Client: A lone tryptophan sits among the glutamates and alanines of a helical stretch on my target, an archaeal HypC/HybG/HupF family hydrogenase formation chaperone. My binder is a nanobody, numbered sequentially along its chain.

Target: MCLAYPGKVVELKNKGAVALVDYGNQQREASNVLMHAKPGQWVLVQQKVIVQTLSKKEALESLDAWSEAAKEETKES

Starting nanobody: QVQLVESGGGLVQAEGSLRLSCLVSGDYTIGVILGWYRQAPGKQREFVARIYGNGMPEYADSVRGRFTISKDNSKKTLYLQMGSLQPEDTAVYYCRLLGRNSYWGQGTQVTVSS

Computed backbone of the complex, before any changes:
């Protein structure tokens, strides 16, 4: 998973210290001890730690940006 | 609506340096990806560099180590510091924003003389 790709917190574990983060095609655990994100929040994860929360608008724009970047890397002939 | 205006292009001797700027105006968030592309005469437009929302840069192999992309969120400005310029870097350089929509600037000419 790329460092800047947003995920959505779907579950908290270990009294909130661990979050299950959904990226669409997979879910991964991340430490939640820095940001204390809640279920439903969008986040950025770096080295298995949630390091930033994003608004829904920011997250959706980021996902659209990644989708556009992927199209450029897939060159048609 | 987003608008992009490039500046800083010009004529420079080989091995010289230039700094391009791109002023980004309009309604966008930190989630966007900003980048530089270039088009030399008779060639297709090619990727030069991009910077992700978290500040991580990515470069084309042809410019890695010579060019540096950066941004200043307070000034809404994207930069490209170009060093060790060679004649093959001659092109029109375009600023781009990738978000909900994709936007291009109108370009700035960079000419590197031998």
């Amino acid at each position: 998973m790329c460092l800047a790709y947003p995920g959505k917190v779907v579950e908290l574990k270990n009294k909130g210290a661990v979050a299950l983060v959904d990226y669409g095609n997979q879910q991964r655990e991340a430490s939640n001890v820095l940001m204390h994100a809640k279920p439903g929040q969008w986040v950025l994860v770096q080295q298995k730690v949630i390091v930033q929360t994003l608004s829904k608008k920011e997250a959706l724009e980021s996902l659209d940006a990644w989708s556009e970047a992927a199209k450029e890397e897939t060159k048609e002939s | 609506q987003v608008q992009l205006v490039e500046s800083g292009g010009g004529l420079v001797q080989a091995e010289g340096s230039l700094r391009l700027s791109c002023l980004v105006s309009g309604d966008y968030t930190i989630g966007v990806i900003l980048g530089w592309y270039r088009q030399a005469p008779g060639k297709q437009r090619e990727f030069v560099a991009r910077i992700y929302g978290n500040g991580m840069p990515e470069y084309a192999d042809s410019v890695r180590g010579r060019f540096t992309i950066s941004k200043d969120n307070s000034k809404k400005t994207l930069y490209l510091q170009m060093g060790s310029l060679q004649p093959e870097d001659t092109a029109v350089y375009y600023c781009r924003l990738l978000g909900r929509n994709s936007y291009w600037g109108q370009g700035t000419q960079v000419t590197v003389s031998s």

Consultant: That is the target's Trp66, contacted by binder Ile33 and Tyr52. However plausible, all structures and outcomes here are predictions, not measurements. Each trial is compared with the parent sequence, the best design so far.

Client: What happens with binder mutations p.Glu58Lys in CDR2 and p.Leu98Phe in CDR3?

Consultant: The modelled interface improves, and both carry forward. Binder Glu58 faces a like charge in target Glu73, whereas lysine forms a salt bridge with Glu76. Phe98 keeps leucine's contacts with target Ala65 and Ala69 and adds Glu68. The pose also shifts, costing binder Thr29 its hydrogen bonds. Neither mutation can be credited alone.

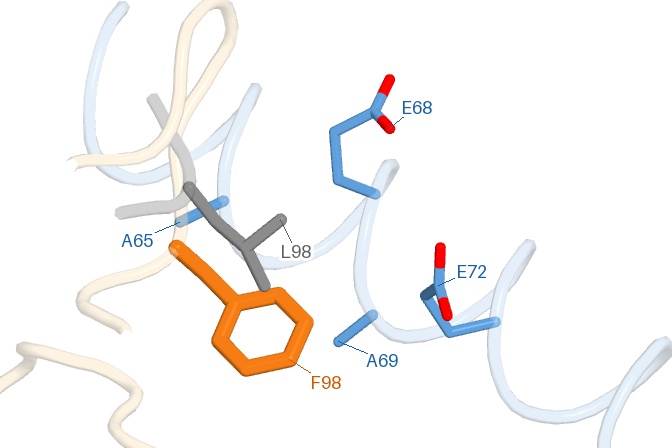
Binder p.Leu98Phe beside target Ala65, Glu68, Ala69 and Glu72, with the old side chain gray, the new one orange and target residues blue. Each close-up shows one of several predicted models, with close polar atoms joined by dashes; a bond that most other predictions lack is treated as absent in the text.

Client: And p.Arg100Ser in CDR3?

Consultant: It ranks lower. Arginine forms a salt bridge with target Asp64, while the serine variant has no reliable placement. This acidic surface may prefer a long, positive side chain.

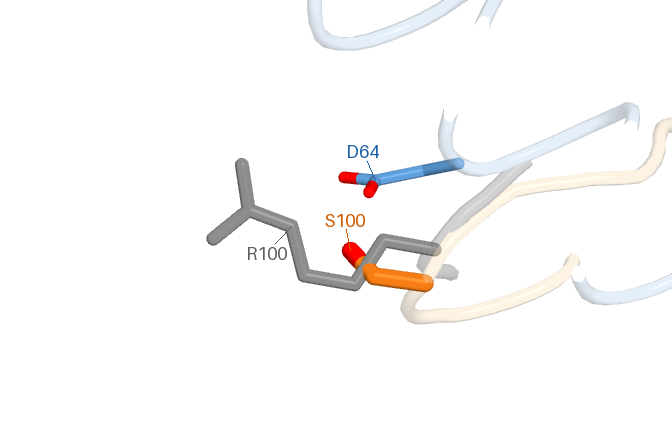
Binder p.Arg100Ser beside target Asp64.

Client: Next door, p.Gly99Phe?

Consultant: That scores far below the parent sequence. Glycine only grazes target Asp64, Ala65 and Glu68, and with phenylalanine the complex becomes uncertain. There may be no room for a ring.

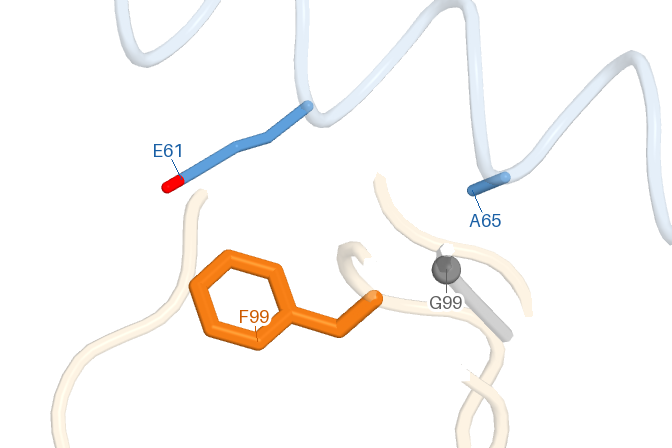
Binder p.Gly99Phe near target Glu61 and Ala65.

Client: What about p.Arg50Gly in CDR2?

Consultant: The modelled interface deteriorates sharply. Arginine's salt bridges to target Glu73 and Glu76 go, and no dependable pose emerges. A polar side chain reaching these glutamates seems important.

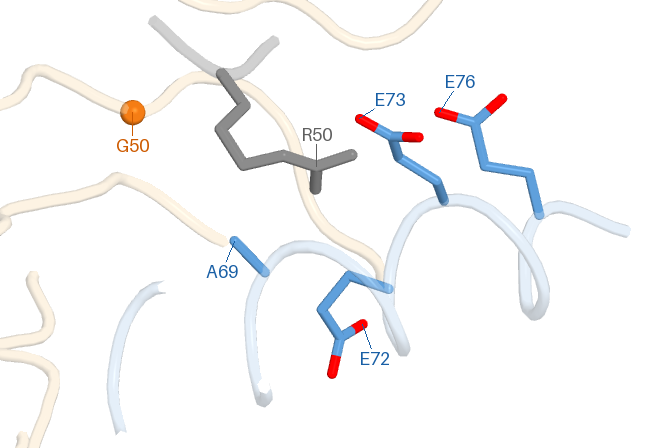
Binder p.Arg50Gly with target Ala69, Glu72, Glu73 and Glu76.

Client: How does p.Gly31Ser in CDR1 fare?

Consultant: It ranks about level, so the parent sequence stays. Glycine brushes target Leu44 and Ser62, and serine adds only a faint touch on Ala4.

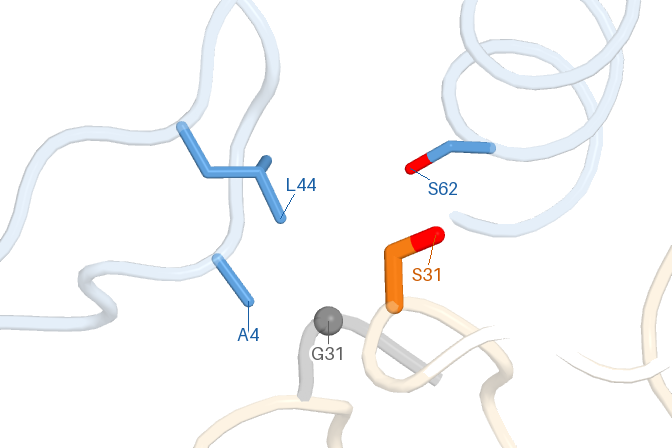
Binder p.Gly31Ser near target Ala4, Leu44 and Ser62.

Client: Back in CDR2, p.Arg50His?

Consultant: The ranking holds steady, and arginine stays. Histidine replaces the salt bridges with a hydrogen bond to target Glu73 and packing against Ala69 and Glu73. Binder Lys58 and Arg100 lose salt bridges too, while framework Tyr37 and Phe47 gain contacts. Engaging Glu73 apparently need not take a full charge.

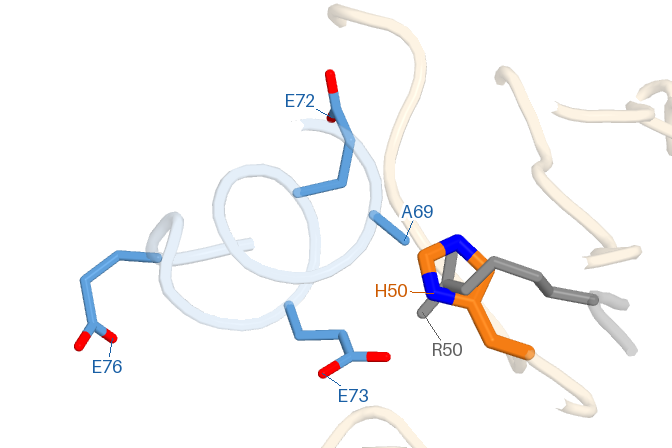
Binder p.Arg50His with target Ala69, Glu72, Glu73 and Glu76.

Client: And p.Phe98Ile in CDR3?

Consultant: It scores below the parent sequence. The ring lies over target Ala65, Glu68 and Ala69, whereas the isoleucine variant cannot be placed with confidence. A flat face may cover these small alanines better than a branched chain.

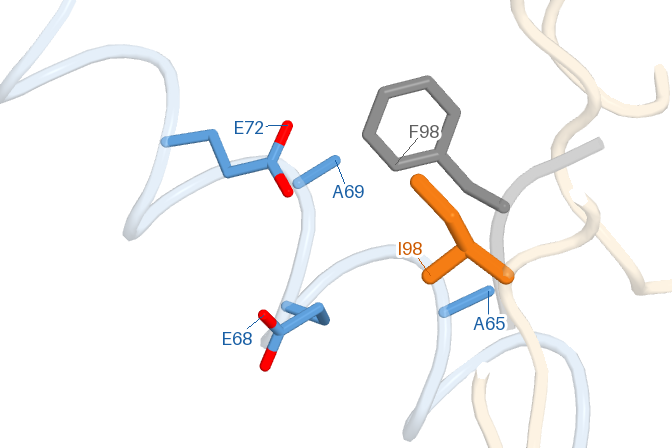
Binder p.Phe98Ile against target Ala65, Glu68, Ala69 and Glu72.

Client: What does p.Asn54Leu do in CDR2?

Consultant: The modelled interface improves greatly, and this becomes the parent sequence. Asparagine contacts target Leu3, whereas leucine settles against Ala4 and the strand residues Leu44, Gln46 and Val51. Burying this largely nonpolar patch probably explains the gain. Binder Thr29 also regains its hydrogen bonds to target Glu61.

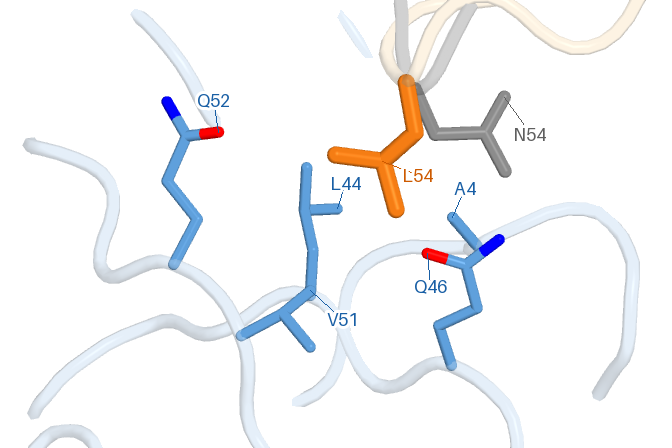
Binder p.Asn54Leu with target Ala4, Leu44, Gln46, Val51 and Gln52, the old binder laid onto the new pose.

Client: Suppose p.Lys58Glu and p.Phe98Leu restore the starting residues in CDR2 and CDR3.

Consultant: The design ranks far lower. Lysine's salt bridges to target Glu73 and Glu76 vanish, and leucine misses the ring's contact with Glu72. Binder Tyr52 also loses its hydrogen bond to Glu73. The pair still matters, though their shares remain unresolved.

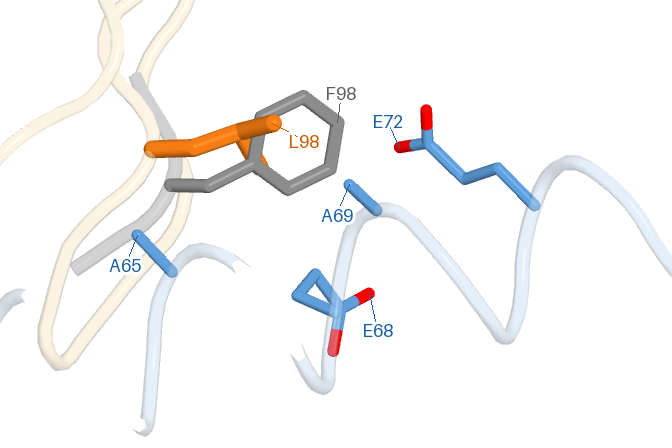
Binder p.Phe98Leu against target Ala65, Glu68, Ala69 and Glu72.

Client: How about p.Ile33Met in CDR1 with p.Leu54Ser in CDR2?

Consultant: Together they score far below the parent sequence. Ile33 rests against target Ala65 and Trp66, and binder Leu54 covers the nonpolar patch, but the variant has no trustworthy pose. Either the flexible methionine or the small, polar serine could be responsible.

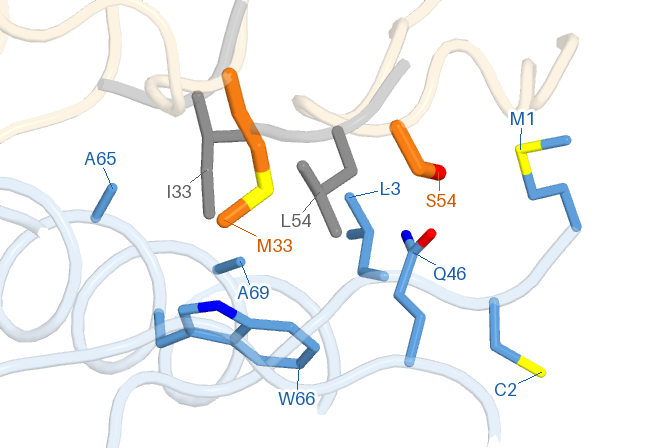
Binder p.Leu54Ser and p.Ile33Met with target Met1, Cys2, Leu3, Gln46, Ala65, Trp66 and Ala69.

Client: And p.Met56Gln in CDR2?

Consultant: The result is essentially unchanged, so methionine stays. It touches target Cys2 and Leu3; glutamine keeps the Leu3 contact and hydrogen-bonds to the Cys2 backbone, seemingly an even trade.

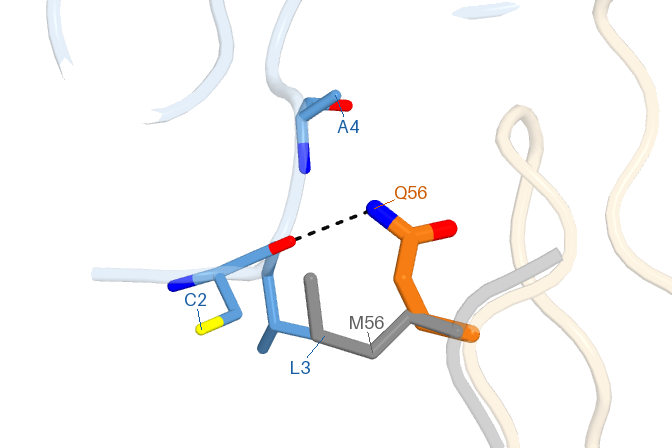
Binder p.Met56Gln near target Cys2, Leu3 and Ala4.

Client: What of p.Gly53Ile in the same loop?

Consultant: It scores above the parent sequence and carries forward. Glycine makes no steady contact, while isoleucine reaches the target's Ala4, Leu44 and Leu54. It likely extends the hydrophobic cover provided by the binder's own Leu54.

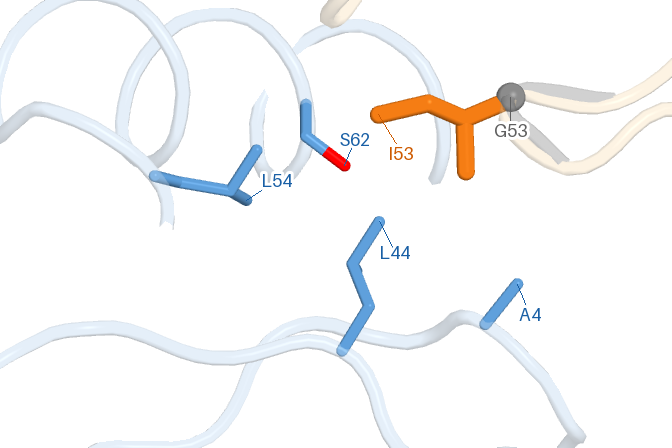
Binder p.Gly53Ile with target Ala4, Leu44, Leu54 and Ser62.

Client: Now p.Gly31His in CDR1 with p.Met56Val in CDR2?

Consultant: The modelled interface deteriorates markedly. Where glycine skims the helix, histidine hydrogen-bonds to target Gln52 and presses against target Leu54 and Glu58. Valine only grazes Leu3, which methionine contacts firmly. CDR3 gains salt bridges, but binder Thr29, Ile30 and Val32 lose contacts. Histidine may be displacing CDR1, though neither mutation is isolated.

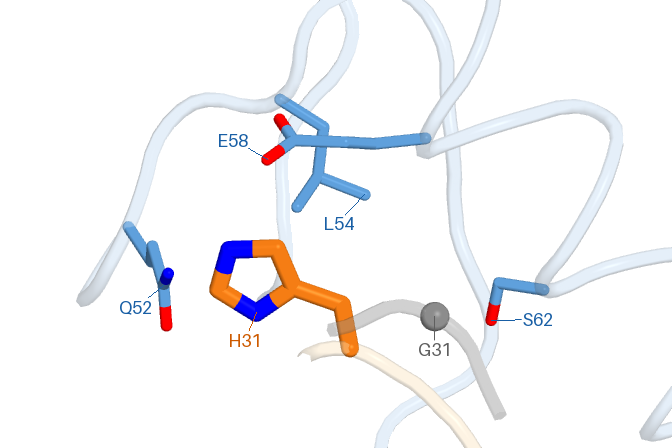
Binder p.Gly31His with target Gln52, Leu54, Glu58 and Ser62.

Client: And p.Tyr28Phe in CDR1?

Consultant: It scores on a par with the parent sequence and is not kept. Either ring only brushes target Glu61, so the hydroxyl appears dispensable.

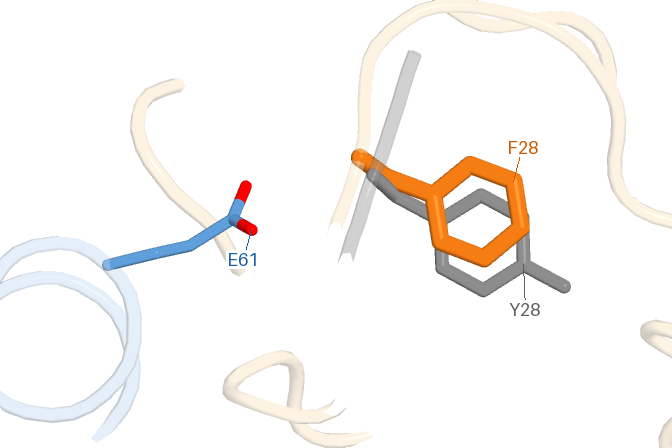
Binder p.Tyr28Phe near target Glu61.

Client: What about p.Ile33Leu, also in CDR1?

Consultant: That ranks far lower. Leucine keeps isoleucine's contact with target Ala65 but loses Trp66, and binder Tyr52 loses its hydrogen bond to Glu73. The two residues are isomers, so branching position probably governs the fit against the tryptophan.

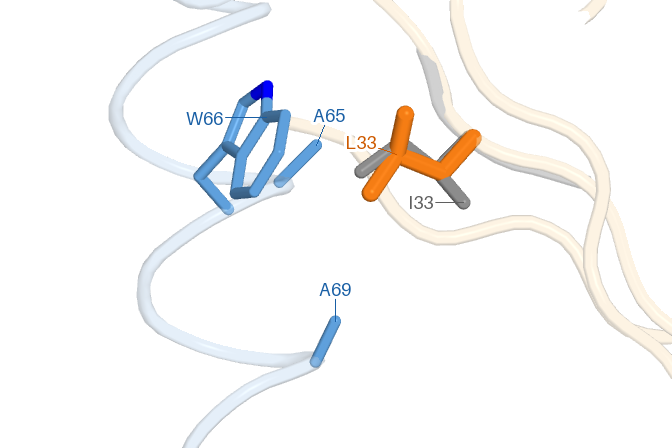
Binder p.Ile33Leu with target Ala65, Trp66 and Ala69.

Client: How do p.Leu54Thr in CDR2 and p.Gly99Tyr in CDR3 fare?

Consultant: The pair scores well below the parent sequence, with no credible pose. Threonine offers less nonpolar surface than leucine to the patch around target Leu44, and tyrosine puts a ring where glycine skirts the helix. That echoes p.Gly99Phe, but either could contribute.

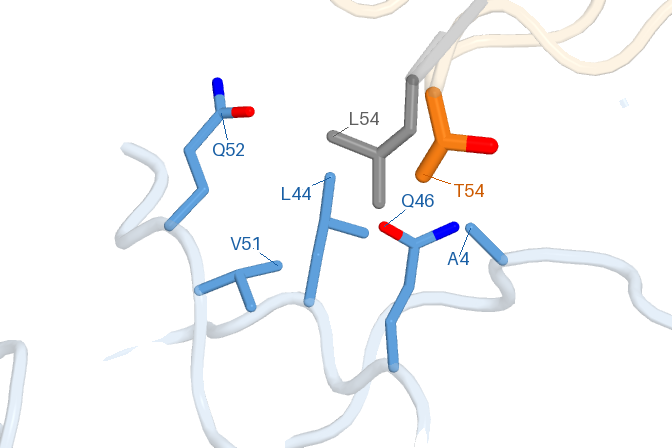
Binder p.Leu54Thr with target Ala4, Leu44, Gln46, Val51 and Gln52.

Client: And p.Thr29Ser in CDR1 with p.Ile53Gly in CDR2?

Consultant: The modelled interface deteriorates substantially. Serine keeps threonine's hydrogen bonds to target Glu61 but loses contact with Lys57, while glycine gives up isoleucine's hydrophobic contacts. The earlier isolated gain from Ile53 suggests its removal explains at least part of this.

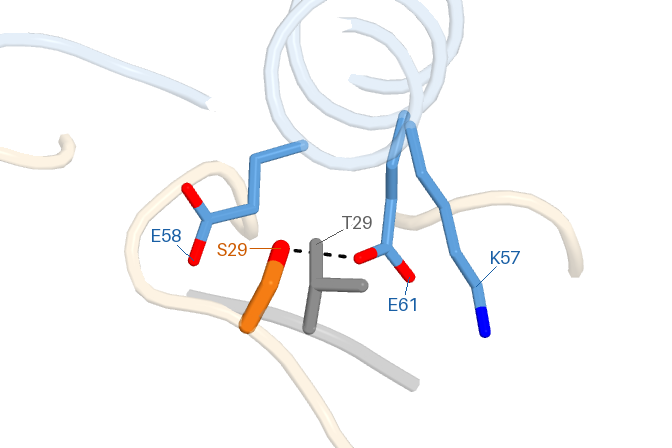
Binder p.Thr29Ser with target Lys57, Glu58 and Glu61.

Client: What does p.Arg100Lys do in CDR3?

Consultant: The ranking hardly moves, and arginine stays. In this parent sequence it makes a backbone hydrogen bond to target Glu61, which lysine preserves along with the positive charge.

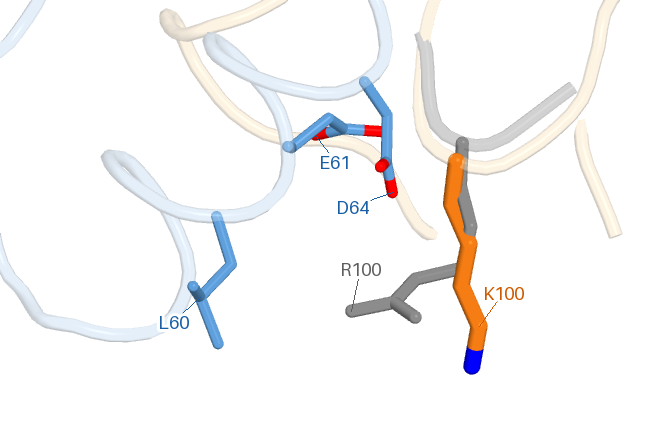
Binder p.Arg100Lys near target Leu60, Glu61 and Asp64.

Client: And p.Arg100Val?

Consultant: It ranks far lower, and its placement is uncertain. Valine could in principle make the same backbone bond, so that contact does not explain the drop. Serine, lysine and valine together suggest that length or positive charge matters here.

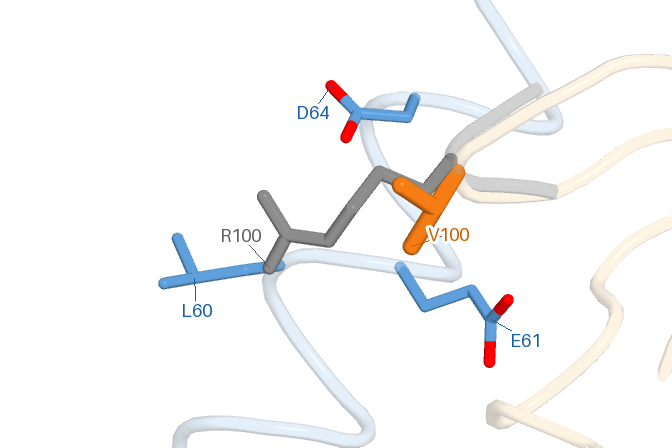
Binder p.Arg100Val near target Leu60, Glu61 and Asp64, with the variant laid onto the parent sequence's pose.

Client: Which design is best overall?

Consultant: The one carrying p.Gly53Ile, p.Asn54Leu, p.Glu58Lys and p.Leu98Phe. It ranks far higher than the start and has a confidently predicted interface.

Final nanobody: QVQLVESGGGLVQAEGSLRLSCLVSGDYTIGVILGWYRQAPGKQREFVARIYILGMPKYADSVRGRFTISKDNSKKTLYLQMGSLQPEDTAVYYCRLFGRNSYWGQGTQVTVSS

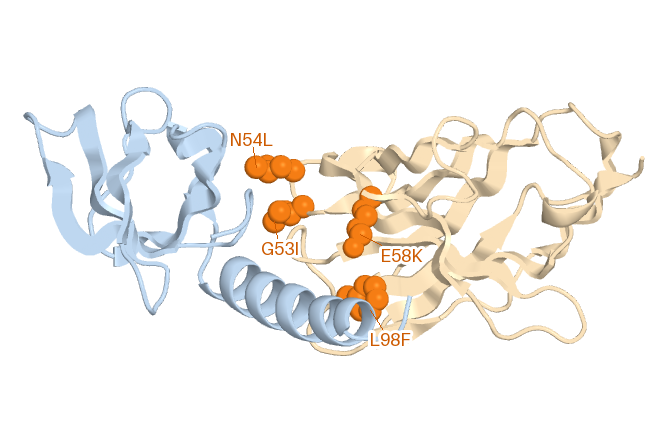
The whole final complex, with the target pale blue, the binder pale orange and side chains that differ from the start as orange spheres.

Client: So what does this target want from a binder?

Consultant: The predictions favor hydrophobic side chains at binder positions 53 and 54, covering the target's patch around Ala4, Leu44 and Val51. Along the helix, they favor Ile33 against Trp66 and Phe98 over Ala65 and Ala69.

The target's acidic residues suit arginine or histidine at binder position 50, arginine or lysine at 100, and probably lysine at 58. Binder Thr29 and Arg96 hold target Glu61 and Glu72 in the model, though neither is tested alone. Positions 28, 31 and 56 tolerate phenylalanine, serine and glutamine respectively.

The predictions argue against rings at binder position 99, glycine at 50, leucine at 33, isoleucine at 98 and short uncharged residues at 100. Less certainly, since the evidence comes from paired mutations, they disfavor bulk at 31, small polar residues at 54 and a negative charge at 58.